# Fitting a helical minibinder to an aspartyl protease

Aromatic rings and carboxylates ask different things of a binding partner. Rings favor close nonpolar contact, while carboxylates need hydrogen bonds or countercharges to make up for any water they lose. The site on this Bacillota aspartyl protease presented both to a 76-residue minibinder.

Target sequence: MKLELVNRLLEVEMTISYKGKTKIIDKLVIDTGAAHTLISSDIVEEIGIYFENGDPLVSAYGIGGEEYSFRKPVDFIKLGTHEIPEMKLDFGNLDDWGINGLIGLDILMNGKFIIDLEKLELVQNH

Starting binder: HISEKEEKEELKEEVEEAMEEVRKLYKDDPSVQDIVDYFEKKLDAYSDDDDDDEETIKLFKFMLKNLKKLLRRARQ

Structure prediction before any mutation:
């Protein structure tokens, strides 16, 4: 799948499904320095993702690490053709960063993705 | 510029006001009342901790953000 270079950041789109509702999330930055994927909590409100009692509170490093996030499983994510069911994602505040999330090693390693910086592509190595 | 202690107290007041409004608007929603009960316990537990003002501010900001989301949801 193609990567878009925006403001020196590598951006992709990803699909999230929650309780039968789906949304394509854009402006997701590839971040190999992030252990866990972080999504803007604001942009997923329309598919019913909110903090609920019992959701773990977590802190992220880097962008978005100045506030707590909540961790919640979603029905699945789809990045390119790679689908991960019952994926646990972190949802937090990204208001001041102009991005909608960080795709971390949890997704990148699960899908065995290769980041091709010459072609600006995210490729699965099977 | 305000001190971390002043910021913490201002956030505490905003969180308390937002919790009161959320309880009123969601009086018949037990899952939302459980969220507010959880936040109230955290607010009380962290309000007296002078050694962790930075961490307390982070937590109160999280609470306020999520309470504001519930308020917006109620107005749809």
């Amino acid at each position: 799948m193609k990567l878009e270079l925006v403001n020196r950041l590598l951006e992709v789109e990803m699909t999230i499904s929650y309780k039968g509702k789906t949304k394509i999330i854009d402006k997701l930055v590839i971040d190999t320095g992030a252990a866990h994927t972080l999504i803007s909590s604001d942009i997923v409100e329309e598919i019913g993702i909110y903090f609920e009692n019992g959701d773990p509170l977590v802190s992220a490093y880097g962008i978005g690490g100045e506030e707590y996030s909540f961790r919640k499983p979603v029905d699945f994510i789809k990045l390119g053709t790679h689908e991960i069911p019952e994926m646990k994602l972190d949802f937090g505040n990204l208001d001041d960063w102009g991005i909608n999330g960080l795709i971390g090693l949890d997704i990148l390693m699960n899908g065995k993705f290769i980041i091709d910086l010459e072609k600006l592509e995210l490729v699965q190595n099977h | 510029h305000i001190s971390e202690k002043e910021e913490k107290e201002e956030l505490k007041e905003e969180v308390e006001e937002a919790m009161e409004e959320v309880r009123k608007l969601y009086k018949d929603d037990p899952s939302v009342q459980d969220i507010v009960d959880y936040f109230e316990k955290k607010l009380d537990a962290y309000s007296d901790d002078d050694d962790d003002d930075e961490e307390t501010i982070k937590l109160f900001k999280f609470m306020l953000k999520n309470l504001k989301k519930l308020l917006r949801r109620a107005r749809q």

All structures and binding outcomes here were computational estimates, and none was measured.

Initially, the binder's second helix lay against target Phe51, Glu52 and Asn53. Its third helix ran from target Tyr68, past Leu57 and Phe70, to the acidic Asp42 and Glu45. Each variant was compared with the parent sequence, the best design up to that point.

## The acidic patch and the Phe51 loop

Binding was evaluated for Tyr38→Phe + Glu55→Trp + Lys69→Gln, which sharply hurt the prediction. Binder Phe38 kept the tyrosine's contacts, while Trp55 lay against target Glu66 and Tyr68 but lost the hydrogen bond to the latter. Gln69 replaced salt bridges to target Asp42 and Glu45 with neutral hydrogen bonds. No substitution could be blamed individually.

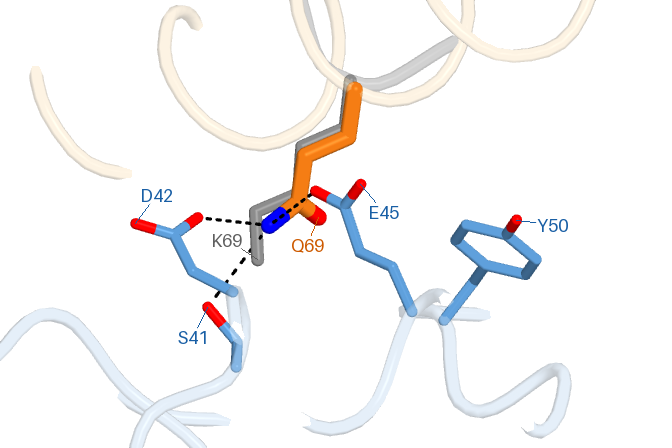
Lys69→Gln near target Ser41, Asp42, Glu45 and Tyr50, with the old side chain gray, the new one orange and target residues blue. Each close-up shows one of several predicted models, with close polar atoms joined by dashes; the discussion ignores those that don't recur across predictions.

Next came Asp34→Thr + Ile35→His + Lys61→His, and modelled binding was greatly diminished. Binder Ile35 had spanned target Phe51, Glu52 and Asn53, but histidine reached only Phe51. Thr34 merely grazed target Asn53, and binder position 61 had no lasting contact before or after. A polar ring may have suited this loop less than an aliphatic side chain.

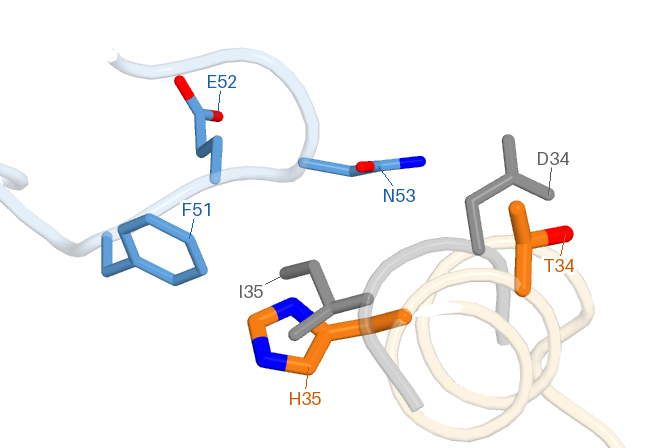
Ile35→His and Asp34→Thr beside target Phe51, Glu52 and Asn53.

One would expect Ile35→Lys + Leu59→Ile to bind much more weakly than the parent sequence. Binder Lys35 gave up its packing on the loop for a hydrogen bond to the backbone of target Phe51, while Ile59 stayed against target Tyr68. New polar contacts elsewhere apparently could not compensate.

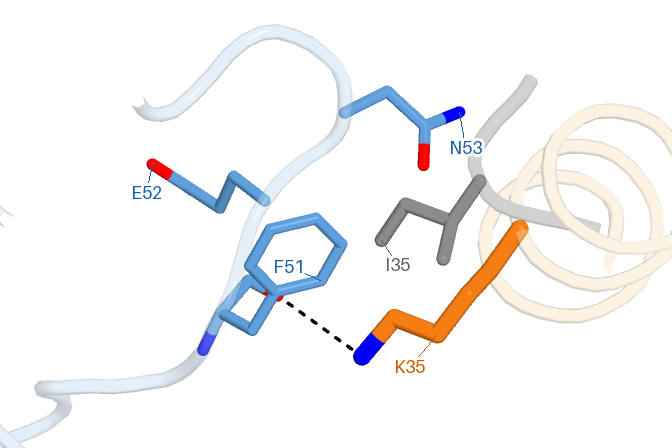
Ile35→Lys beside target Phe51, Glu52 and Asn53.

## The aromatic surface around Tyr68

Glu55→Arg + Lys61→Leu + Phe62→Val hurt predicted binding severely, leaving no reliable model of the complex. Binder Glu55 had hydrogen-bonded to target Tyr68, and Phe62 had nestled among target Phe51, Leu57, Tyr68, Ser69 and Phe70. Valine was plausibly too small to cover that surface.

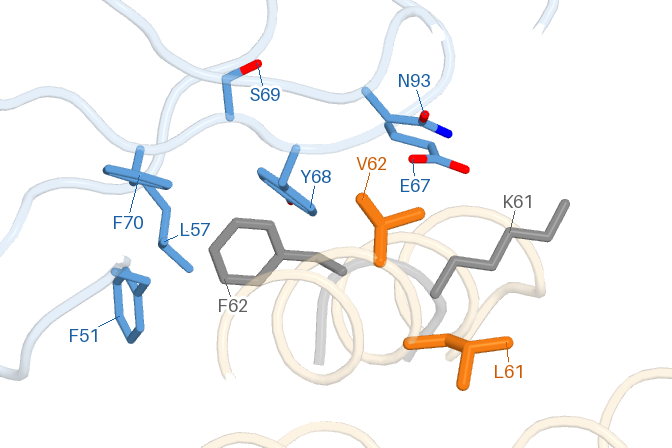
Phe62→Val and Lys61→Leu laid onto the parent's pose, with target Phe51, Leu57, Tyr68 and Phe70.

With Asp34→Ala + Glu55→Met, computed binding was enhanced. Binder Ala34 still touched target Asn53, and Met55 traded the hydrogen bond to target Tyr68 for packing on both Tyr68 and Glu66. Removing carboxylates that faced an acidic protein may have eased repulsion and the cost of shedding water. This variant became the parent sequence.

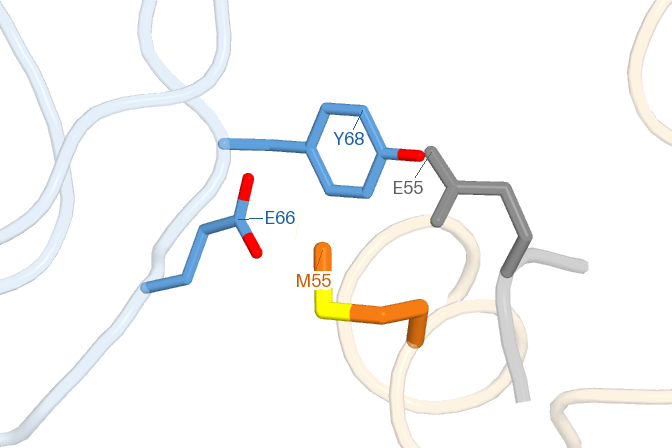
Glu55→Met beside target Glu66 and Tyr68.

## Side chains across the two contact helices

The Gln33→Ala + Tyr38→Leu + Lys65→Tyr variant was expected to bind more weakly than its new parent. Binder position 33 stayed clear of the target, and Leu38 still met target Phe51. Tyr65 exchanged lysine's salt bridge to target Asp42 for a hydrogen bond and packed against Ser41, Asp42 and Asn93. Either interface substitution could have been responsible.

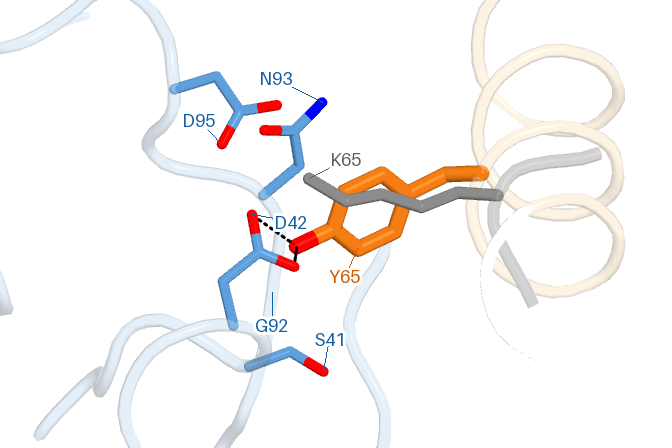
Lys65→Tyr among target Ser41, Asp42, Asn93 and Asp95.

Evaluating Phe39→Leu + Lys58→His + Leu59→Ile gave a much poorer binding prediction. Binder Leu39 and Ile59 retained their respective partners, target Phe51 and Tyr68. Lys58 had lain along target Glu67 and Tyr68 and hydrogen-bonded to the Glu66 backbone, whereas histidine only brushed them, probably for lack of reach.

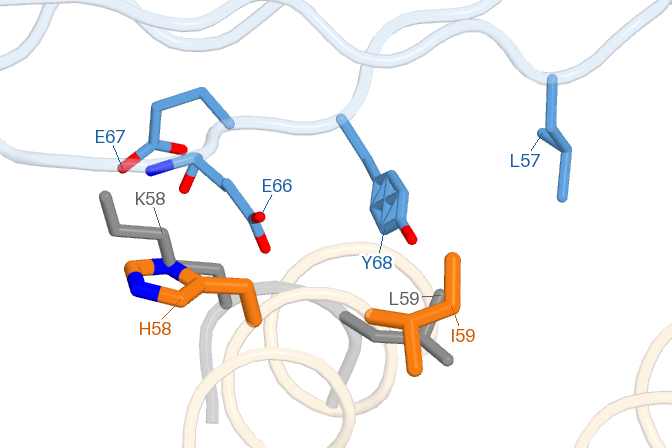
Lys58→His and Leu59→Ile near target Leu57, Glu66, Glu67 and Tyr68.

For Met55→Glu + Asn66→Leu + Lys69→Arg, modelled binding fell steeply. Binder Glu55 regained its hydrogen bond to target Tyr68 but sat close to the like charge of target Glu66. Arg69 bridged target Asp42 and Glu45. Leu66 packed on target Phe51 and Phe70, which asparagine had only skimmed, while binder Phe62 lost touch with Phe51. Repulsion and disturbed packing may have outweighed the additions.

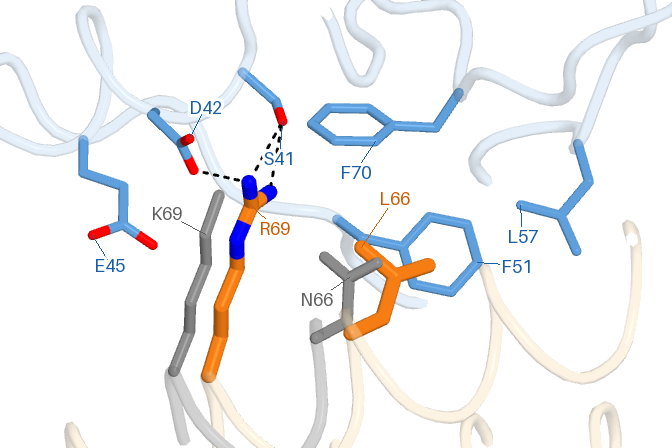
Lys69→Arg and Asn66→Leu with target Asp42, Glu45, Phe51 and Phe70.

## The third helix and its neighbors

One would expect far weaker binding from Phe39→Met + Phe62→Leu + Arg73→Glu, which yielded no dependable pose. Both binder phenylalanines had contacted target Phe51, and Arg73 had rested on target Tyr50. Leucine preserved hydrophobicity at position 62 without the flat ring, though the accompanying losses of another ring and a positive charge clouded the interpretation.

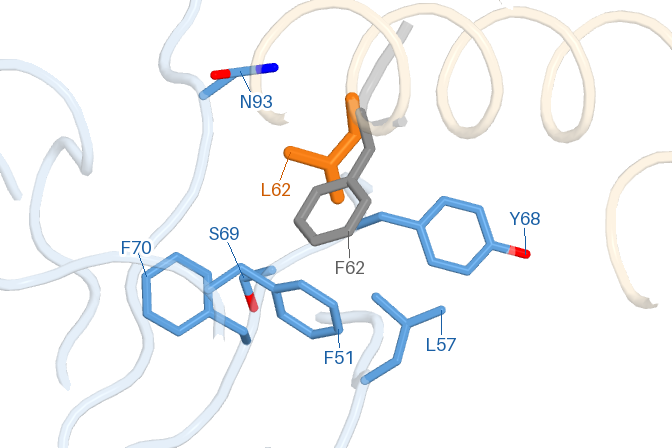
Phe62→Leu laid onto the parent's pose, with target Phe51, Leu57, Tyr68 and Phe70.

Leu59→Arg + Phe62→Val + Lys69→Arg also badly hurt predicted binding, and the binder could not be placed with confidence. Arg69 conserved the charge that had faced target Asp42. The other substitutions put a charge where binder Leu59 had met target Tyr68 and removed the central ring, likely undermining the nonpolar core.

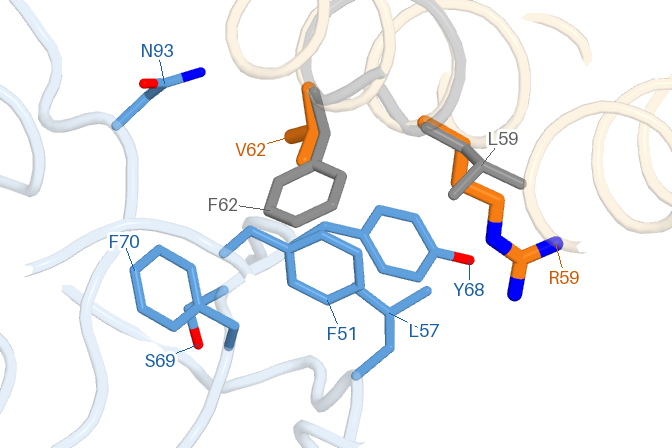
Phe62→Val and Leu59→Arg laid onto the parent's pose, near target Phe51, Leu57, Tyr68 and Phe70.

With Ala34→Tyr + Leu59→Phe + Lys69→Asn, computed binding was greatly diminished, again without a trustworthy pose. Bulkier rings replaced the binder side chains facing target Asn53 and Tyr68, and the charge facing Asp42 disappeared. Crowding was conceivable, but there were no reliable contacts to check.

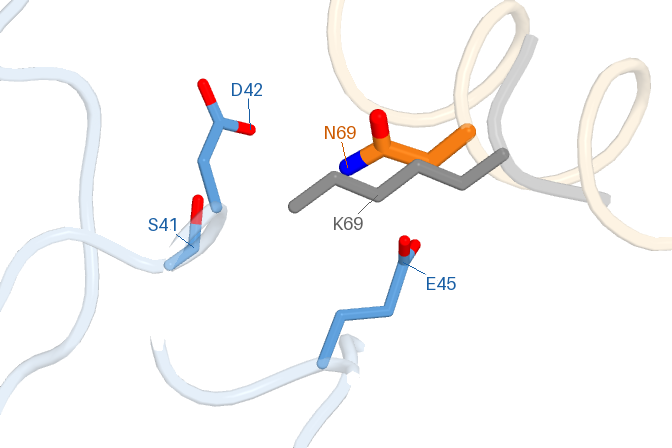
Lys69→Asn with target Ser41, Asp42 and Glu45.

## The loop edge and the acidic rim

Ser31→Thr + Tyr38→Leu was expected to bind less tightly than the parent sequence. Binder position 31 still only grazed target Asn53, and position 38 still packed on target Phe51, so the contacts explained little. Leu38 had now appeared in two setbacks, suggesting that tyrosine fitted better.

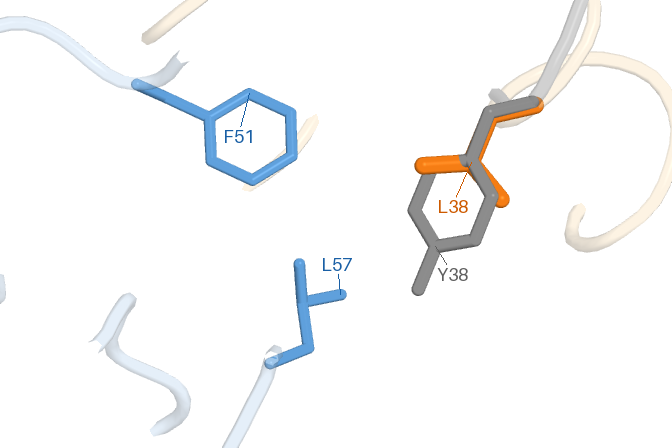
Tyr38→Leu beside target Phe51 and Leu57.

Binding was evaluated for Ala34→Val + Leu59→Phe + Lys69→Ser, and the prediction worsened considerably. Binder Val34 kept target Asn53, and Phe59 reached target Leu57 as well as Tyr68. Ser69 in the binder hydrogen-bonded to target Glu45 in place of lysine's bonds to Ser41 and Asp42. Binder Tyr38 lost target Phe51, perhaps because the larger side chains shifted the helices.

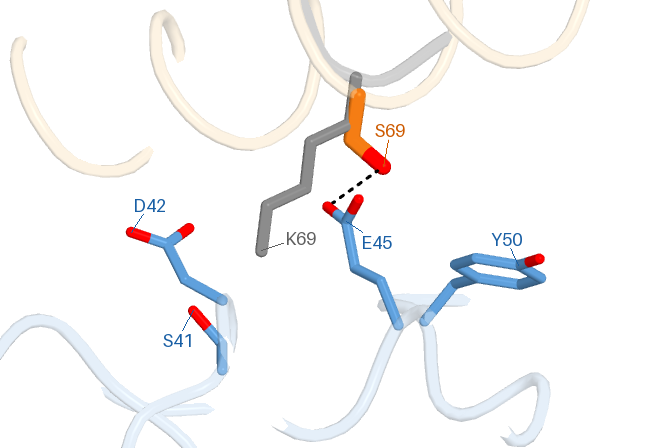
Lys69→Ser near target Ser41, Asp42, Glu45 and Tyr50.

With Gln33→Ala + Lys65→Tyr + Lys69→Ala, modelled binding was enhanced, and the variant became the parent sequence. Both binder lysines gave up salt bridges to target Asp42. Tyr65 packed on target Asn93, Ala69 on Tyr50 and binder Asn66 on Phe51, while Ala33 remained outside the interface.

Those salt bridges were evidently dispensable in the model, perhaps because water competes well for exposed charges. Ala33 and Tyr65 had earlier fared poorly alongside Leu38 and Lys69, so keeping Tyr38, introducing Ala69 or both seemed to matter.

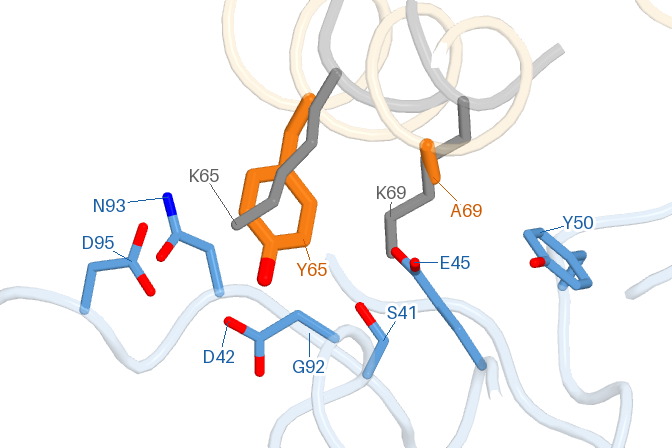
Lys65→Tyr and Lys69→Ala with target Asp42, Glu45, Tyr50 and Asn93.

## Around Phe51

One would expect Lys24→Glu + Asn66→His to bind more weakly than this parent. Binder position 24, in the first helix, had no persistent target contact. His66 added target Phe70 to the existing Phe51 contact, but binder Ala69 parted from target Tyr50. As with leucine, a larger residue at position 66 may have displaced neighboring packing.

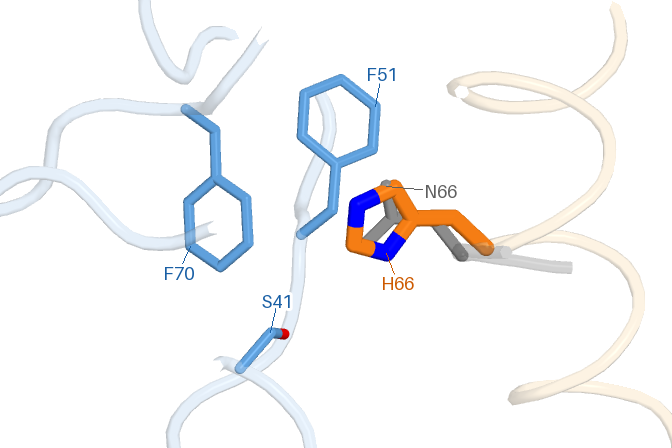
Asn66→His near target Ser41, Phe51 and Phe70.

Lys27→Thr + Ser31→Thr + Ile35→Val helped predicted binding and was carried forward. Binder Thr27 sat in a loop and, like the lysine, did not engage the target. Thr31 gained packing on target Glu52, while Val35 kept Phe51 and Glu52 but released Asn53. Unlike histidine or lysine, valine preserved the branched nonpolar character of position 35, possibly letting the helix settle against the loop.

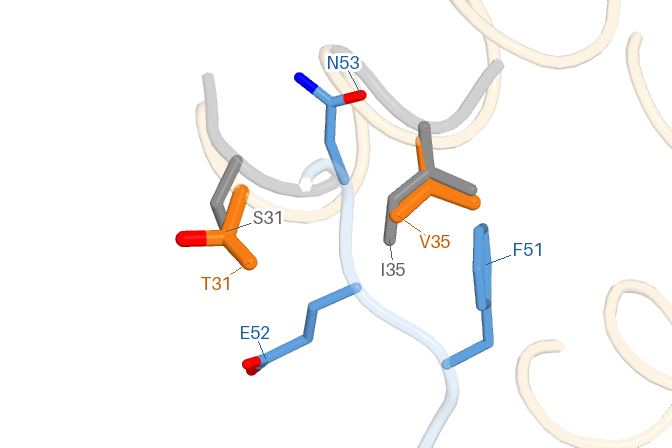
Ile35→Val and Ser31→Thr beside target Phe51, Glu52 and Asn53.

## What this target wants

That last variant was the best overall, with a confidently modelled interface and far better predicted binding than the start. It carried Lys27→Thr + Ser31→Thr + Gln33→Ala + Asp34→Ala + Ile35→Val + Glu55→Met + Lys65→Tyr + Lys69→Ala.

Final binder: HISEKEEKEELKEEVEEAMEEVRKLYTDDPTVAAVVDYFEKKLDAYSDDDDDDEMTIKLFKFMLYNLKALLRRARQ

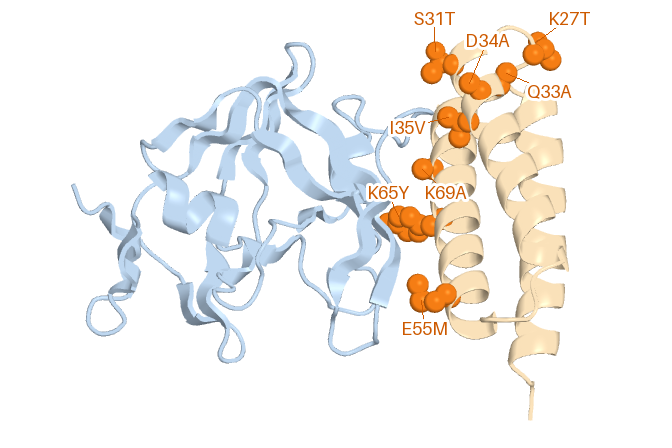
The final complex, with the target pale blue, the binder pale orange and side chains differing from the start as orange spheres.

Because substitutions always came in groups, preferences at single positions remained inferences. The predictions favored a nonpolar core built on binder Phe62, with Tyr38 and Phe39 against target Phe51, and Met55 and Leu59 against target Tyr68. Binder Lys58 supplied the reach to bond with the target Glu66 backbone. Along the target's Phe51 loop, compact side chains did best: Thr31, Ala34 and Val35.

At the acidic rim, the predictions favored binder Tyr65 with a small Ala69, while Arg72 kept a salt bridge to target Glu45 and Arg73 rested on Tyr50. They argued against losing the ring at binder position 62, replacing Leu59, putting polar residues at 35, enlarging Asn66 or placing a carboxylate at 55 beside target Glu66.